# Mutations in a minibinder against a Bacteroidota glycosyl transferase family protein

The target is a glycosyl transferase family protein from Bacteroidota.

Target sequence: MDISIVIPLFNEAESLPELHRWINQVMRNHHFEYETIFIDDGSTDDSWSIIEKLQKDDPRVRGIRFRRNYGKSAALNVGFEHTQGDVVITMDADLQDSPEEIPELYKLIKSEGYDLVSGWKKKRYDPISKTIPTKLYNYVTSKMSGIQLHDMNCGLKAYTSDVVKNIEVYGEMHRYIPVIAKWAGFKKNR

Starting binder sequence: MSEEEELAVVRDIVEFVPNVEEVFLMLRRGRYYALVRYIDRGRRRAVLYRVVGRGRFLELREV

A model of the two together, with the target as the first chain:
């Protein structure tokens, strides 16, 4: 199995069907052998019902449900215990991250020998959300050289199987995965 | 590297390299790397750095 996709979620019923279809399209187009593991972190909407239907209709889908919300790090930890893929990808369920990035992350791990990859992308401003008119925004940015749009978001993360099997992510600890992986000494298996 | 440390590295890269679109922070054999994609005169470019130092200043070496 090439790829395990681990998706922690809380109240994402509206995005789950599209996300599932999009993942499947990318994985099949690149001929990956894959699984998708949804971790329902205590949703109160229809998220779990949708996951159950996806699991019934698609043998590559597995759902795990928490009784209540325990947080993203706990969901990731449980998901990592169940992965069978050589490369583990984590992504959010809100459609802000694109599955189209997965093939490159896989190549960085498998072909270029990285143990962990963390993707950072330029954040797009929402003029309505910022209440700044587009013309004013463009004028200010063009006149104030050296002011950078440095709002970068952390997106998809990719790991070797060894990294995720030899570390523990607990509570709000998912941001420490790279540090924990270094201390776990996972290289000795190879 | 914590997320806060990652953000600090990314922020410094964005100030040094113009028109950054994306940064991959990567770990291999205990060493950190940054693959930086940016726009130069309407063309997409990439450069690979090794993160050498993170003390008072970020030190990068092109690979």
């Amino acid at each position: 199995m090439d790829i395990s996709i681990v998706i922690p979620l809380f109240n994402e019923a509206e995005s789950l069907p599209e996300l599932h279809r999009w993942i499947n399209q990318v994985m099949r187009n690149h001929h990956f052998e894959y699984e998708t593991i949804f971790i329902d972190d205590g949703s109160t909407d229809d998220s779990w019902s949708i996951i159950e239907k996806l699991q019934k209709d698609d043998p590559r889908v597995r759902g795990i449900r928490f009784r209540r919300n325990y947080g993203k790090s706990a969901a990731l930890n449980v998901g990592f215990e169940h992965t069978q893929g050589d490369v583990v990808i984590t992504m959010d369920a809100d459609l802000q991250d694109s599955p189209e990035e997965i093939p490159e992350l896989y190549k960085l791990i498998k072909s270029e020998g990285y143990d962990l990859v963390s993707g950072w992308k330029k954040k797009r401003y929402d003029p309505i959300s910022k209440t700044i008119p587009t013309k004013l925004y463009n004028y200010v940015t063009s006149k104030m050289s050296g002011i950078q749009l440095h709002d970068m978001n952390c997106g998809l993360k990719a790991y070797t199987s060894d990294v995720v099997k030899n570390i523990e992510v607990y509570g709000e600890m998912h941001r420490y995965i790279p540090v924990i992986a270094k201390w776990a000494g996972f290289k000795k298996n190879r | 590297m914590s997320e806060e440390e990652e953000l600090a590295v990314v922020r410094d890269i964005v100030e040094f390299v113009p028109n950054v679109e994306e940064v991959f922070l990567m770990l291999r054999r205990g060493r950190y790397y940054a693959l930086v994609r940016y726009i130069d005169r309407g063309r997409r470019r990439a450069v690979l750095y090794r993160v050498v130092g993170r003390g008072r200043f970020l030190e990068l070496r092109e690979v």

All structures and outcomes described here are model predictions, and none comes from an experiment.

## Glu6Arg/Leu25Tyr

Binder Glu6, in the first helix, hydrogen-bonds to target Ser118 and Trp120 and forms a salt bridge with target Lys157. Binder Leu25, in the first strand, pairs its backbone with Ser118, and both binder side chains lie against Trp120.

The mutant ranks far worse than the start, which remains the working design. No reliable binding arrangement emerges. Arginine may repel Lys157 and tyrosine may crowd Trp120, but their effects cannot be separated.

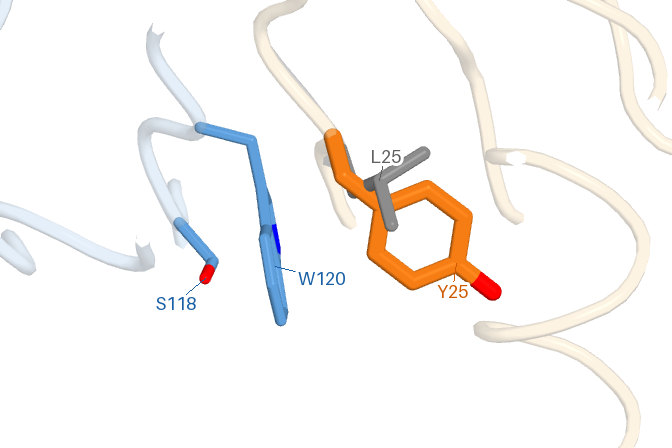
Leu25Tyr is overlaid on the earlier pose beside target Ser118 and Trp120, with the old side chain gray, the new one orange and target residues blue. The close-ups each come from a single predicted structure, whose polar contacts are dashed; only those that persist from model to model count as bonds in the text.

## Tyr32Trp

Binder Tyr32, in the second strand, has no consistent contact with the target.

With tryptophan here the modelled interface improves greatly, and the mutant becomes the working design. The binder shifts, and Trp32 rests against target Leu116. The larger ring probably reaches a hydrophobic surface that tyrosine leaves uncovered.

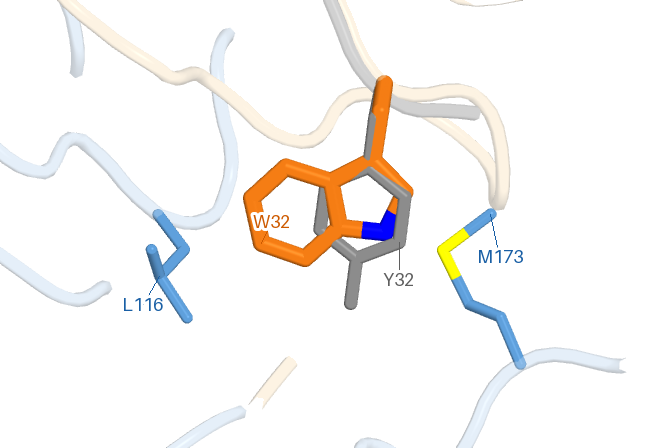
Tyr32Trp is shown near target Leu116 and Met173, with the old binder overlaid on the new pose.

## Phe16Leu

Phe16 lies in the binder's first helix and makes no lasting target contact.

The mutant ranks about level with the working design and is not kept. Leu16 also stays out of the interface, which may explain why the ring is dispensable.

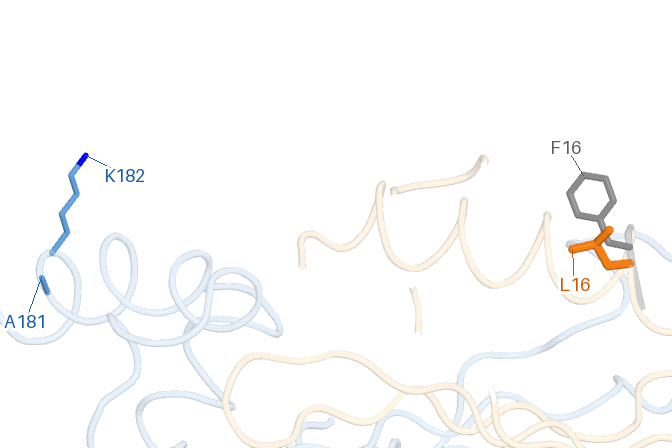
Phe16Leu is shown with target Ala181 and Lys182.

## Val10Leu/Val23Met/Leu27Lys

Val10 in the binder helix touches target Trp120 and Met152. In the binder's first strand, Val23 pairs its backbone with Trp120, while Leu27 pairs with target Asp115 and Leu116 and leans on Leu116 and Tyr170.

These mutations are predicted to diminish binding sharply and are discarded. The binder can no longer be placed with confidence. A lysine charge in a nonpolar site, or added bulk around Trp120, could be responsible.

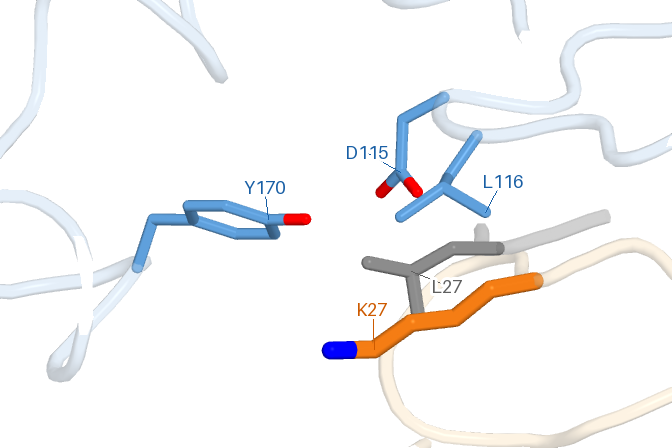
Leu27Lys is shown with target Asp115, Leu116 and Tyr170.

## Phe24Leu

Phe24, in the binder's first strand, contacts target Glu104, Leu105, Leu108, Val117 and Gly119.

The mutant ranks better, so Leu24 joins the working design. Of those partners, leucine keeps a clear contact only with Val117. The contacts do not explain the gain, although a smaller side chain may let the paired strands settle more easily.

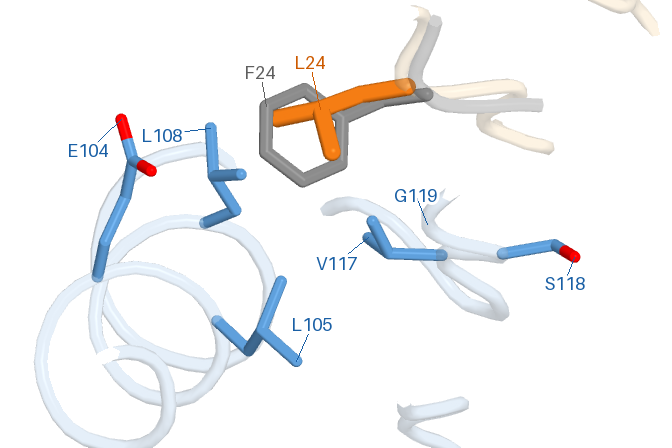
Phe24Leu is shown with target Glu104, Leu105, Leu108 and Val117 to Gly119.

## Met1Tyr/Glu6Asn/Leu27Met

The binder's terminal Met1 has no stable partner. Its Glu6 bonds to target Ser118, Trp120 and Lys157, and its Leu27 pairs with target Asp115 and Leu116 while touching Tyr170.

The modelled interface deteriorates markedly, and the mutant is dropped. In a shifted pose, Tyr1 remains free, Asn6 only grazes Trp120, and Met27 keeps the backbone bonds but loses Tyr170. Binder Glu3 also loses contact with Trp120. Loss of the Glu6 polar network is a plausible cause, though it is not tested alone.

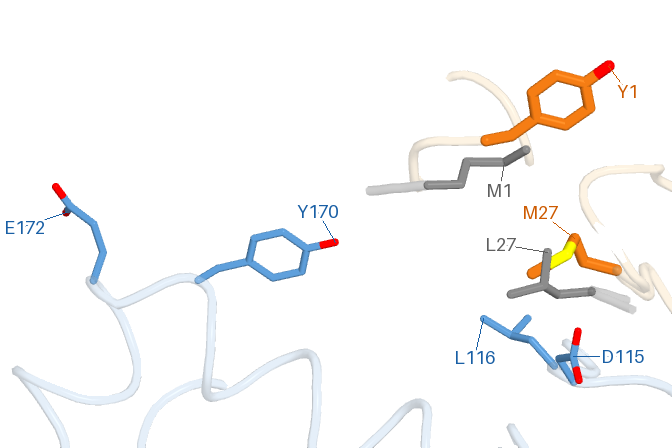
Leu27Met and Met1Tyr are shown with target Asp115, Leu116, Tyr170 and Glu172.

## Glu6Leu/Leu25Phe

Binder Glu6 and Leu25 both lie against target Trp120, and the glutamate also supplies its hydrogen bonds and the salt bridge to target Lys157.

This pair ranks far worse and is not carried forward. Both new side chains still touch Trp120, and Phe25 retains the backbone pairing with target Ser118, but the polar bonds of position 6 disappear. Binder Val14 moves from target Met152 to Leu149. Hydrophobic contact seems a poor substitute for the carboxylate, although the bulkier Phe25 may contribute.

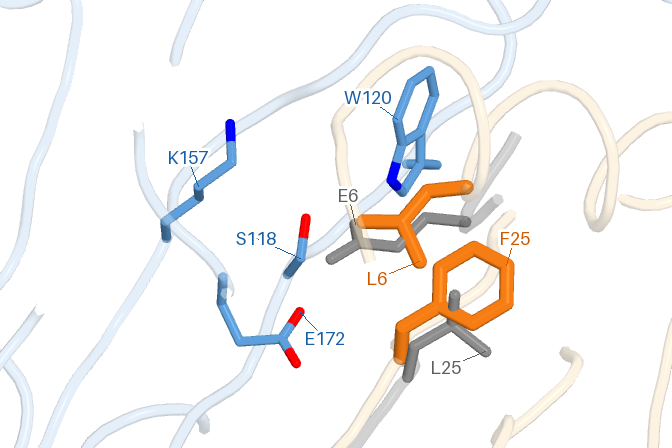
Leu25Phe and Glu6Leu are shown with target Ser118, Trp120, Lys157 and Glu172.

## Leu7Met/Tyr33Val

Leu7 in the binder helix touches target Trp120, and Tyr33 in the second strand touches target Tyr114.

The mutations are predicted to diminish binding, so the working design stands. Met7 and Val33 keep the same partners, leaving the cause unclear. Valine may cover Tyr114 less fully than a ring does, or flexible methionine may fit less snugly.

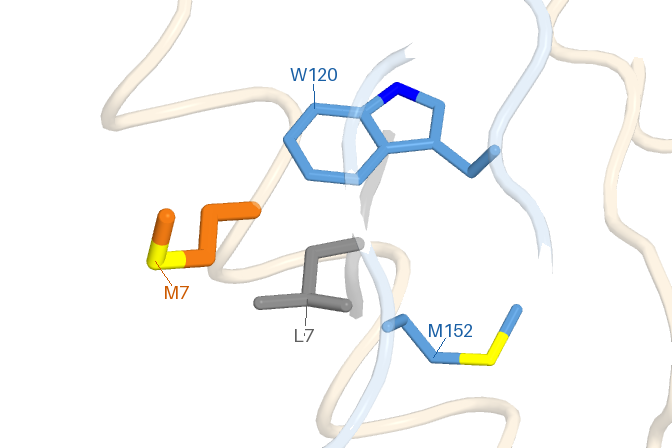
Leu7Met is shown with target Trp120 and Met152.

## Glu22Gln

Glu22, in the binder's first strand, lies against target Lys121 and near the like charges of target Glu101 and Glu104.

The ranking is essentially unchanged, and the mutant is set aside. Gln22 preserves the Lys121 contact without the negative charge. Reduced repulsion may be offset by weaker attraction to the lysine.

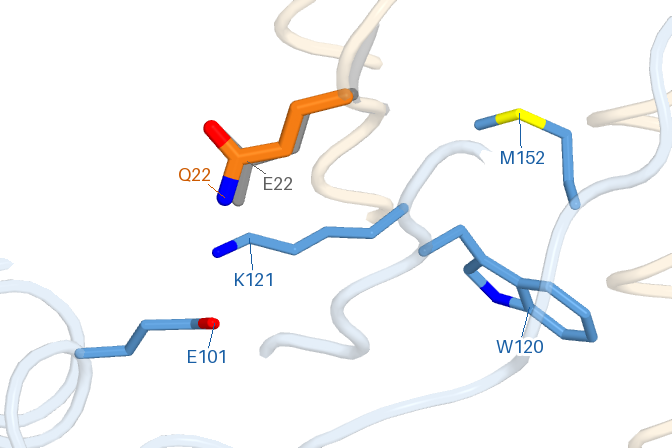
Glu22Gln is shown with target Glu101, Trp120, Lys121 and Met152.

## Ile13Leu/Val14Glu

In the binder helix, Ile13 has no regular target contact, whereas Val14 touches target Met152.

The modelled interface improves, and both mutations enter the working design. Leu13 remains outside the interface and Glu14 still meets Met152, so no new contact accounts for the gain. Both new residues favor helices more than their β-branched predecessors, which might steady this segment.

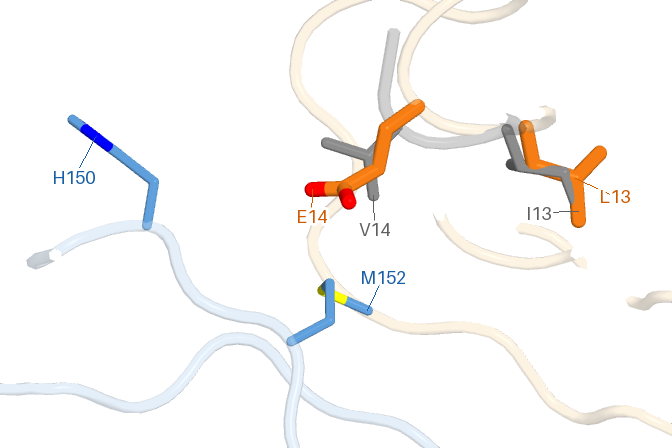
Val14Glu and Ile13Leu are shown with target His150 and Met152.

## Arg28His

Arg28 ends the binder's first strand and rests against target Gly113 and Tyr114.

This single mutation ranks far worse and is rejected. No dependable pose is found. Histidine is shorter and mostly neutral, so the reach or charge of arginine probably matters at this target loop.

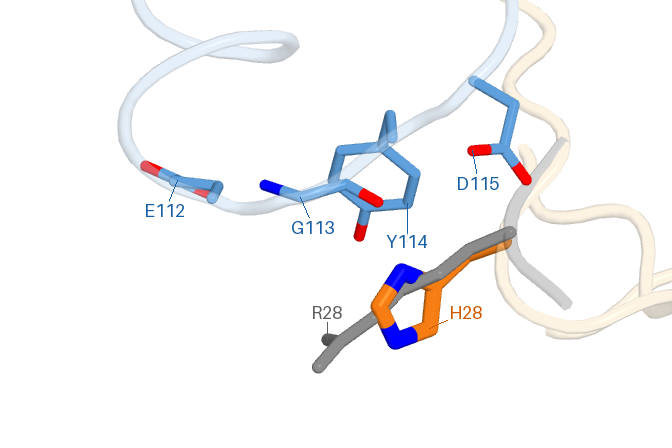
Arg28His is overlaid on the earlier pose beside target Glu112, Gly113, Tyr114 and Asp115.

## Glu21Gln

Glu21, at the other end of that binder strand, pairs its backbone with target Lys122.

Predicted binding is much the same, and the working design keeps glutamate. Gln21 makes the same bond, and binder Leu24 regains a Val117 contact that has loosened in the working design. A main-chain interaction would be expected to tolerate so similar a side chain.

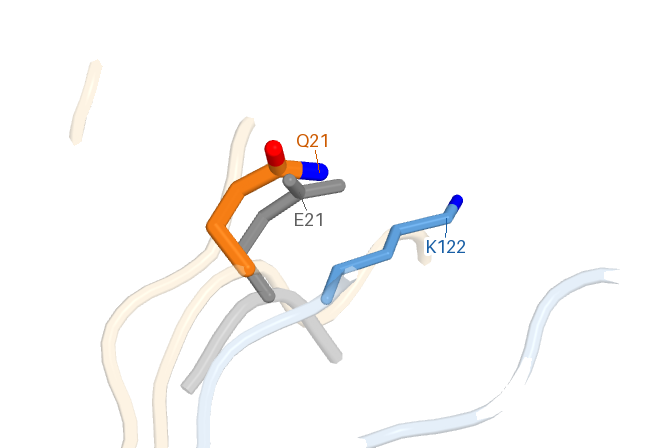
Glu21Gln is shown with target Lys122.

## Glu3Trp/Glu21Gln

Glu3, early in the binder helix, contacts target Cys154 and Lys157, while binder Glu21 pairs with target Lys122.

The modelled interface deteriorates, and neither mutation is retained. Trp3 lies against target Trp120 instead, and Gln21 keeps its backbone bond. The pose shifts, adding a hydrogen bond from binder Asn19 to Lys122 and contacts from binder Val20 and Leu24 to target Met152 and Val117, respectively. Because Glu21Gln alone is neutral, Glu3Trp is the likely cause, perhaps by removing a negative charge near Lys157.

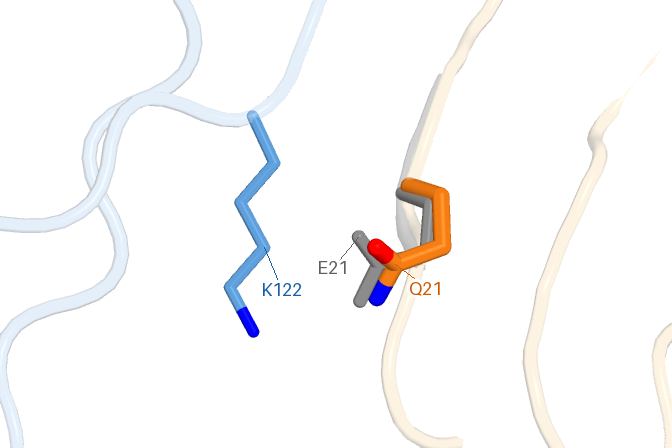
Glu21Gln is shown beside target Lys122, with the old binder overlaid on the new pose.

## Glu14Lys/Leu24Ile/Arg37Asn

Binder Glu14 touches target Met152, and binder Leu24 only brushes the surface around target Val117. Arg37, in the binder's second strand, forms a salt bridge with target Glu104.

The combination is predicted to diminish binding severely and is abandoned. It yields no trustworthy placement on the target. Asparagine cannot preserve the salt bridge, but the charge reversal at position 14 or the branching at position 24 could also matter.

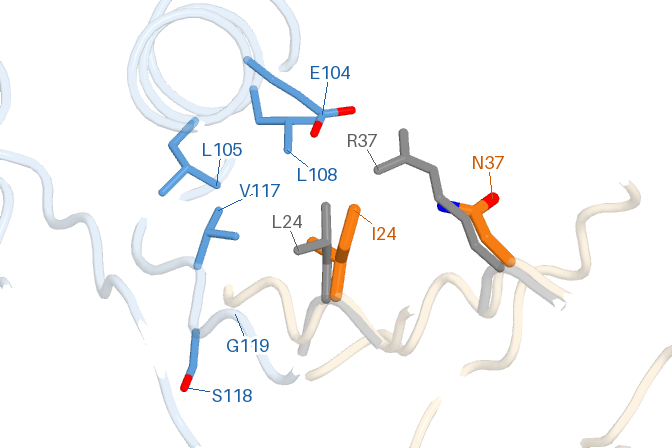
Leu24Ile and Arg37Asn are overlaid on the earlier pose near target Glu104, Leu105, Leu108 and Val117 to Gly119.

## Glu15Arg/Glu22Gln/Val52Leu

Binder Glu15 in the helix and Val52 in the third strand have no persistent target contacts. Binder Glu22 touches target Lys121, close to the acidic Glu101 and Glu104.

The mutant ranks better and becomes the working design. Arg15 and Leu52 gain no partners, while Gln22 keeps Lys121 and removes the like-charge pairing. Glu22Gln alone is neutral in an earlier working design, so the gain may reflect the other mutations or the combination, possibly through overall charge or fold stability.

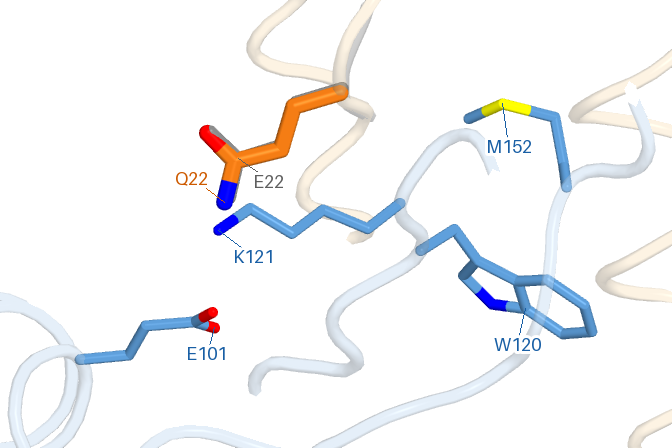
Glu22Gln is shown with target Glu101, Trp120, Lys121 and Met152.

## The final design and what the target favors

The best design carries Ile13Leu/Val14Glu/Glu15Arg/Glu22Gln/Phe24Leu/Tyr32Trp/Val52Leu. It ranks far better than the start, and its interface is predicted with confidence.

Final binder sequence: MSEEEELAVVRDLERFVPNVEQVLLMLRRGRWYALVRYIDRGRRRAVLYRVLGRGRFLELREV

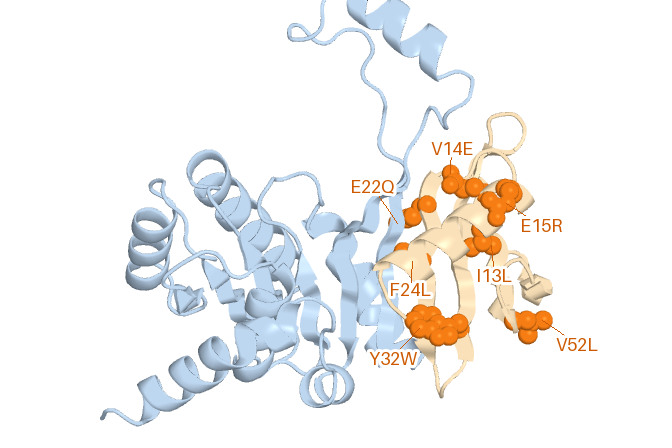
The final complex is shown with the target pale blue, the binder pale orange and side chains that differ from the start as orange spheres.

The predictions favor a binder strand that pairs with the target strand from Asp115 to Lys122, using the backbones of binder positions 21, 23, 25 and 27. Beside it, the aliphatic binder residues Leu7, Val10 and Leu25 cover target Trp120, while positions 10 and 14 meet target Met152. Glutamate appears preferred at binder position 6, where it links target Ser118, Trp120 and Lys157. Every mutant that replaces it ranks far worse, although each carries other mutations.

The clearest single-residue preferences in the binder are tryptophan at 32 against target Leu116, arginine at 28 and leucine over phenylalanine at 24. In the final design, Arg28 also hydrogen-bonds to the backbone of target Glu112. Binder Met26 and Tyr33 provide nonpolar contact with target Tyr114, and binder Arg37 complements target Glu104.

The predictions disfavor histidine at binder position 28 and probably tryptophan at 3. On the weaker evidence of combined mutations, they also argue against adding bulk around target Trp120, placing a charge at binder position 27, or shortening the binder side chains at 33 and 37.